# Mutating an antibody Fv against a DUF6915 family protein

Target, a DUF6915 family protein from Chitinophaga (possibly one domain of it): MNYWKHSLLSKKKFDGEAADYLHIHKFLDSSKLFYFNLRHRILLHHTYGIDLCTKKFGETLVNSSNQTILVRDIAAEHCKEDLLGVVPTLNQWFKY

Starting antibody Fv: VH: QVQLQQSGADLVRPGASVKLSCTASGFTITDDWIHWVKQRPEQGLEWIGRIDPKDGDTKYAPKFQDKATLTADTSSNTAYLQLSSLTSEDTAVYYCGRGGFEDSWGQGTTLTVSS VL: DIVMTQSQKLMSTSVGDRVSITCKASQILDGNVAWYQQKPGQSPKPLIYLASIRYTGVPDRFTGSGSGTDFTLTINNVQSDDLADYFCLQHDYYPYTFGAGTKLELK

The site combined the target's L83–V86 loop, its N-terminus and nearby helices, with basic residues such as K13 and R41 and acidic ones such as E77 and D82. HC and LC mark the antibody's heavy and light chains, each numbered sequentially. All structures and binding effects here were computed, not measured, and may be mistaken.

## Trial 1: LC G31L/Y94W

This pair was predicted to weaken binding relative to the start. In CDR-L1, LC L31 packed against target L38, which glycine had only grazed, while LC W94 in CDR-L3 kept tyrosine's contact with target L9. The added bulk may have disturbed its neighbors, since LC L50 and I53 lost contacts.

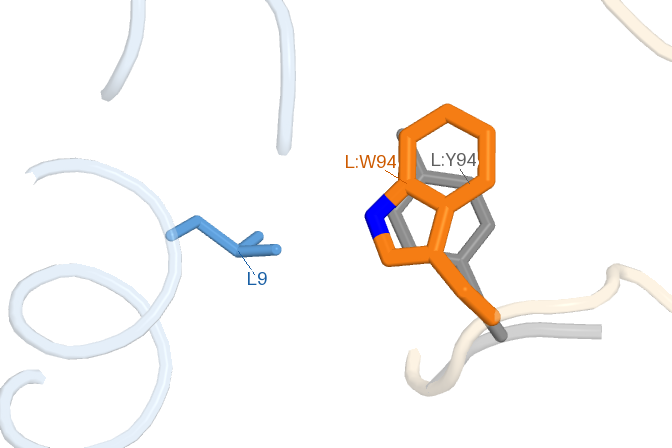
LC Y94W beside target L9, with the old side chain gray, the new one orange and target residues blue. Here and below, any dashes link polar atoms that lie close in one sampled model; the description keeps to bonds found in a majority of the models.

## Trial 2: HC D103N and LC G31D

The predicted effect was positive, making this the running best. LC D31 formed a salt bridge with target R41, which glycine could not do. HC N103 in CDR-H3, like the aspartate before it, hardly reached target L84. The salt bridge seemed the likelier cause, though neither mutation was tested alone.

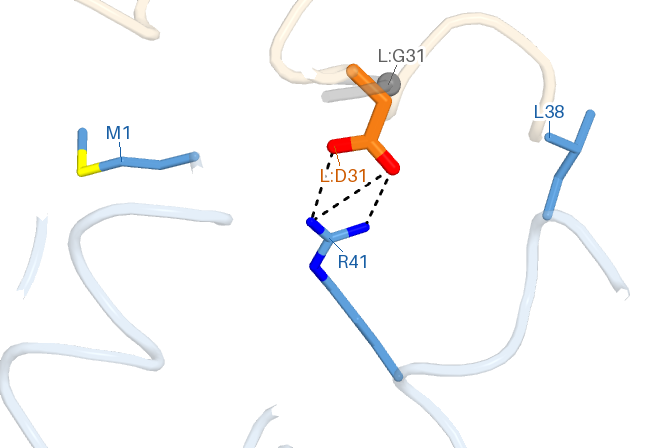
LC G31D with target M1, L38 and R41.

## Trial 3: HC H35M/E102S

Predicted binding was essentially unchanged, so the running best stood. HC H35 in CDR-H1 had hydrogen-bonded to the backbone of target L84, and HC E102 in CDR-H3 to target Y96. Neither replacement held a steady contact, and the contacts did not explain why this cost so little.

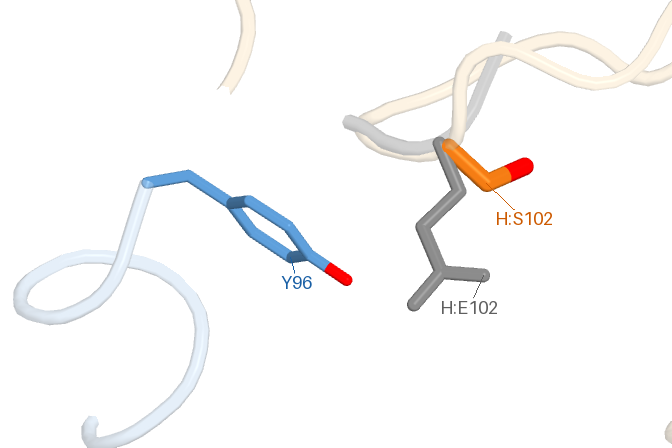
HC E102S with target Y96.

## Trial 4: LC L50Y/Y93K

These mutations were predicted to weaken binding greatly. Tyrosine at LC 50 in CDR-L2 lost leucine's packing against target R41. In CDR-L3, LC Y93 had rested on target K5, but lysine scarcely touched it, perhaps because of their like charges.

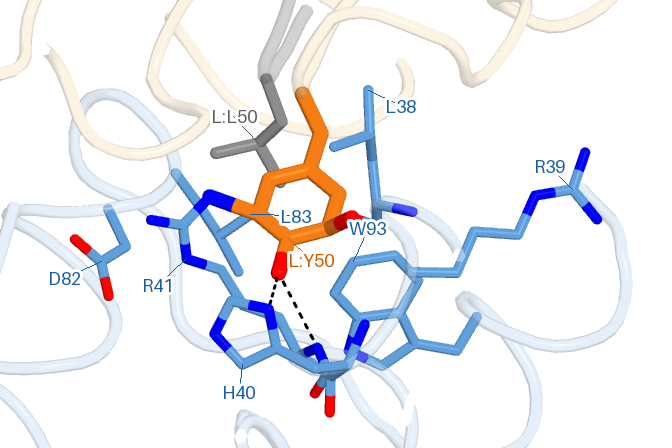
LC L50Y with target L38, R39, H40, R41, D82, L83 and W93.

## Trial 5: HC D57Y and LC L50H

The pair was predicted to strengthen binding and became the running best. In CDR-H2, HC D57 had sat near the like-charged target E77; tyrosine removed that pairing and packed against target K13. LC H50 kept leucine's contact with target R41, added one with target L83 and hydrogen-bonded to the backbone of target D82. Either could have helped.

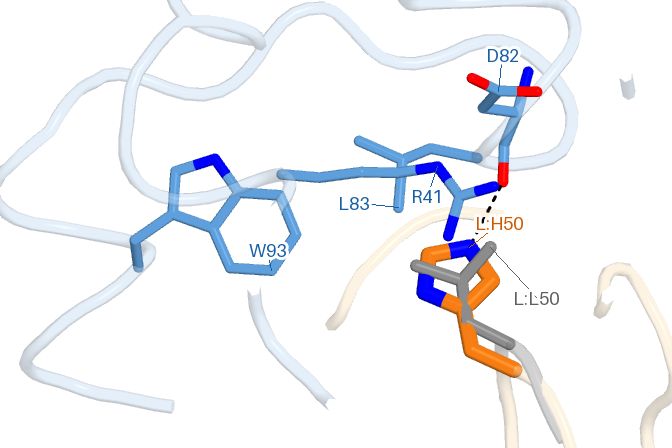
LC L50H with target R41, D82, L83 and W93.

## Trial 6: HC Y57D and LC D31G

Restoring these two starting residues had a strongly negative predicted effect. HC 57 gave up its packing on target K13 and again put an acid near target E77, while LC 31 lost its salt bridge to target R41. New hydrogen bonds to that arginine from LC N32 and H50 apparently did not compensate.

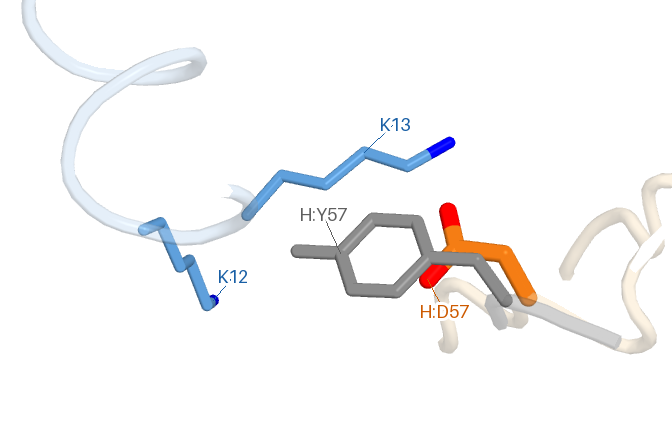
HC Y57D with target K12 and K13.

## Trial 7: HC G100I and LC Y94L

The predicted effect was negative. HC I100 in CDR-H3 kept glycine's backbone hydrogen bond with target L83 and added packing on target L83 and L84. LC L94, however, largely lost tyrosine's contact with target L9. That loss, or crowding in CDR-H3, may have outweighed the gain.

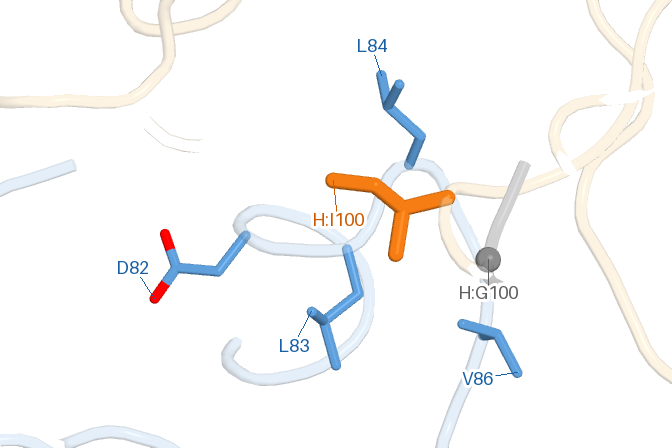
HC G100I with target D82, L83, L84 and V86.

## Trial 8: LC H50L/Y96L

Together these were predicted to weaken binding. Leucine at LC 50 still packed on target R41, but lost the contact with target L83 and could not hydrogen-bond to the target D82 backbone. At LC 96 in CDR-L3, leucine barely reached target L84, where tyrosine had packed. Both changes plausibly loosened the grip on this loop.

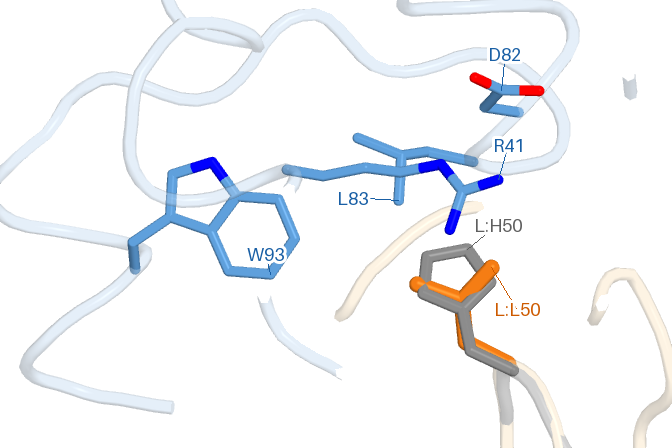
LC H50L with target R41, D82, L83 and W93.

## Trial 9: HC G99D

This single mutation was predicted to weaken binding sharply. The CDR-H3 glycine had only brushed target L83, L84 and V86. Aspartate pressed against target L84, the binding pose shifted, and HC G100 lost its backbone hydrogen bond with target L83. This greasy spot probably had little tolerance for added bulk or charge.

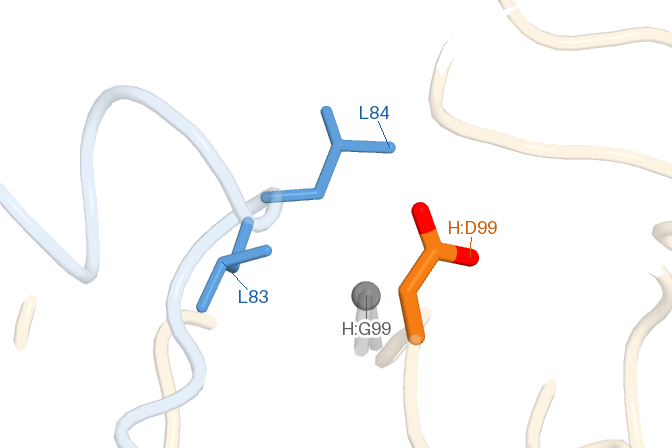
HC G99D with target L83 and L84.

## Trial 10: LC H50Q/D92W

The predicted effect was strongly negative. LC Q50, although polar, reproduced neither histidine's packing nor its hydrogen bond to target D82. LC W92 in CDR-L3 lay against target M1 and N2 but lost aspartate's hydrogen bond to the M1 backbone. Nearby, LC H91 let go of target E81 and D82, suggesting a wider disruption.

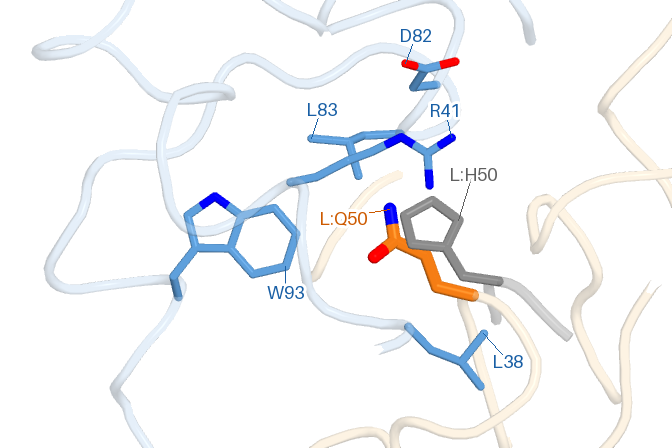
LC H50Q with target L38, R41, D82, L83 and W93.

## Trial 11: HC H35I and LC Y93T

Binding was predicted to weaken. HC I35 lost histidine's hydrogen bond and packing with target L84, and LC T93 traded tyrosine's packing on target K5 for a hydrogen bond. Because HC H35M had shed the same contacts in a neutral pair, the missing tyrosine or isoleucine's branched shape seemed likelier causes.

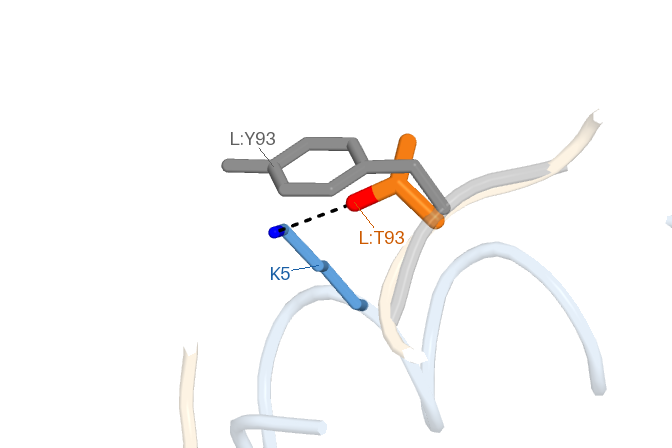
LC Y93T with target K5.

## Trial 12: HC D55P and LC D30S

The predicted effect was probably negative. Proline at HC 55 in CDR-H2 removed a salt bridge to target K13, along with a like-charge pairing with target E77. LC S30 in CDR-L1 kept aspartate's contacts with target M1 but lost its salt bridge to target K32. The missing charge pairs could account for a decline.

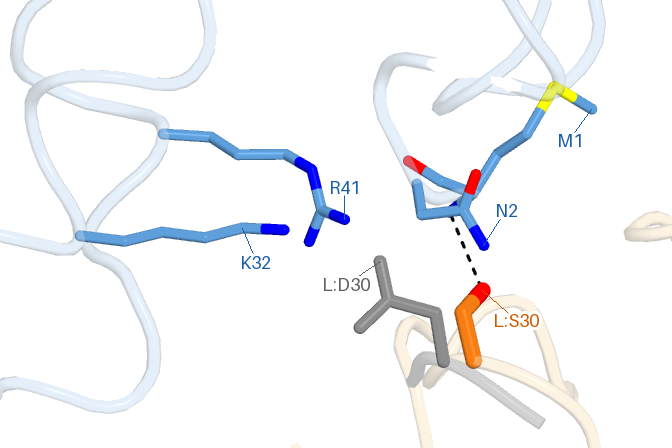
LC D30S with target M1, N2, K32 and R41.

## Trial 13: HC Y57R and LC Y49W

These changes were predicted to weaken binding substantially. HC R57 still packed on target K13 but brought a positive charge close to it. In the framework, LC W49 reached target L83 where tyrosine had made only glancing contacts, while LC H91 lost its hold on target E81 and D82. Repulsion and crowding were both possible causes.

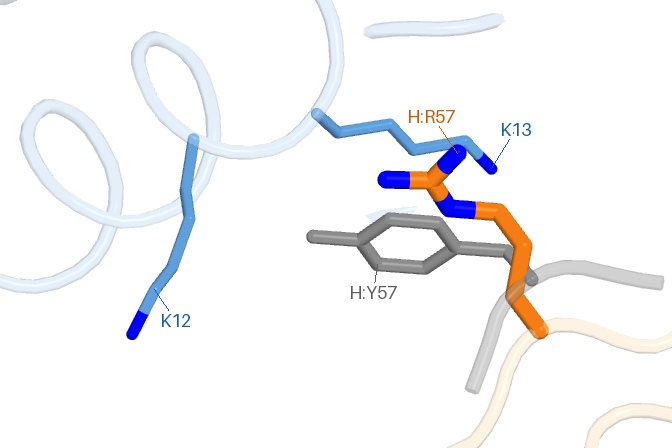
HC Y57R with target K12 and K13.

## Trial 14: HC D32S

This mutation alone was predicted to strengthen binding greatly, giving a new running best. The CDR-H1 aspartate had packed on target V86, whereas serine only skimmed target L84, G85 and V86. No new contact explained the gain. One inference is that serine avoided the cost of stripping water from a charge held against a hydrophobic residue.

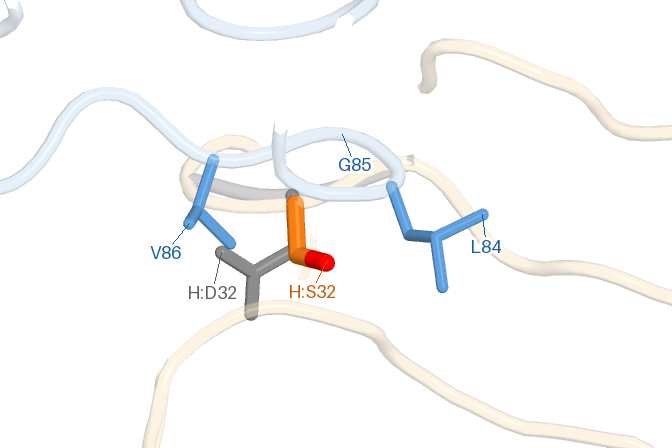
HC D32S with target L84, G85 and V86.

## Trial 15: HC K59D and LC N32D

The predicted effect was about neutral, and the pair was not kept. HC D59 in CDR-H2 gained a salt bridge to target K12, which lysine had hardly touched. LC D32 in CDR-L1 gained contacts with target M1, but replaced asparagine's hydrogen bond to target D82 with a like-charge pairing. Gains and losses may have canceled.

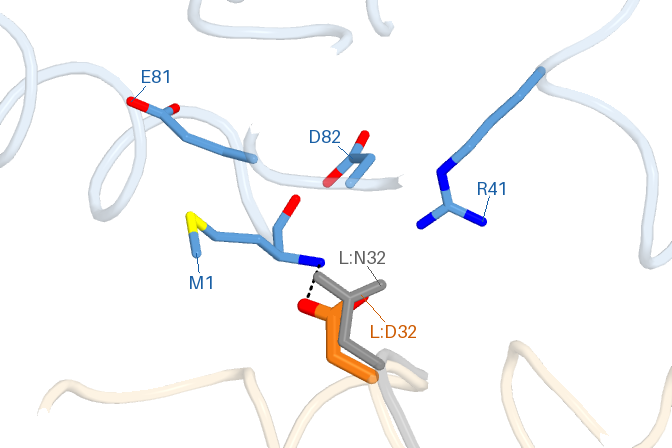
LC N32D with target M1, R41, E81 and D82.

## Trial 16: HC Y57V/F101M

This pair was predicted to weaken binding. HC V57 lost tyrosine's contact with target K13. In CDR-H3, HC F101 had spanned target P88, Q92, W93 and Y96, while methionine kept only P88 and W93. Both positions seemed to benefit from a broad aromatic ring.

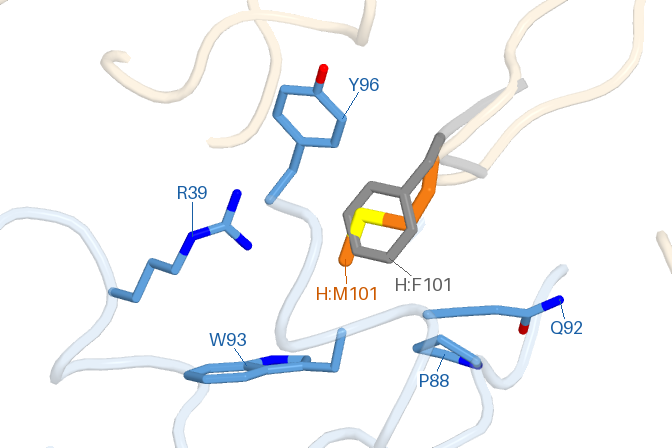
HC F101M with target R39, P88, Q92, W93 and Y96.

## The final design

The overall best came from trial 14 and carried HC D32S/D57Y/D103N and LC G31D/L50H. It was predicted to bind far better than the start, with a confidently modelled interface.

Final sequence: VH: QVQLQQSGADLVRPGASVKLSCTASGFTITDSWIHWVKQRPEQGLEWIGRIDPKDGYTKYAPKFQDKATLTADTSSNTAYLQLSSLTSEDTAVYYCGRGGFENSWGQGTTLTVSS VL: DIVMTQSQKLMSTSVGDRVSITCKASQILDDNVAWYQQKPGQSPKPLIYHASIRYTGVPDRFTGSGSGTDFTLTINNVQSDDLADYFCLQHDYYPYTFGAGTKLELK

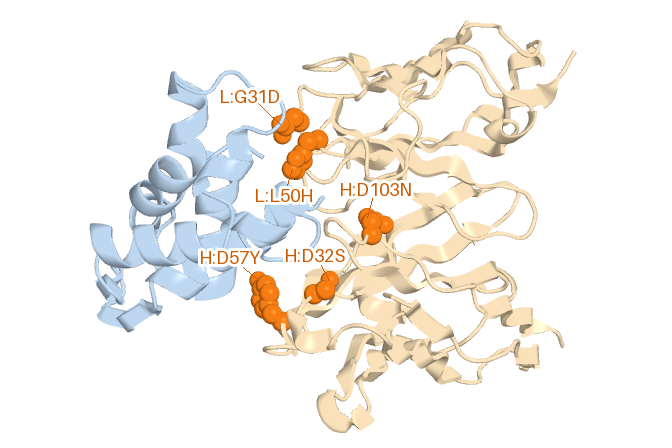
The final complex, with the target pale blue, the binder pale orange and side chains that differ from the start as orange spheres.

## What this target wants

The predictions favored a close fit around target residues 80–85, supplied by HC W33, H35 and G100 and LC H50, H91 and Y96, although HC H35 appeared replaceable in one pair. The clearest lessons came from single mutations beside the target's hydrophobic loop: small, neutral serine at HC 32 and glycine at HC 99 both far outperformed aspartate.

Evidence elsewhere came from paired mutations and was less certain. It favored acids facing the target's basic residues, with LC D31 at R41, LC D30 at K32 and HC D55 at K13. At LC 50 it favored histidine, which could both pack and hydrogen-bond to the backbone. Aromatic rings suited HC 57 against target K13, HC 101 against target P88 and W93, and LC 93 and 94, as tyrosines, against target K5 and L9.

The predictions argued against charge beside target L84 and V86, either charge at HC 57, and lysine facing target K5. Added bulk also warranted caution, since no design that introduced tryptophan was predicted to improve.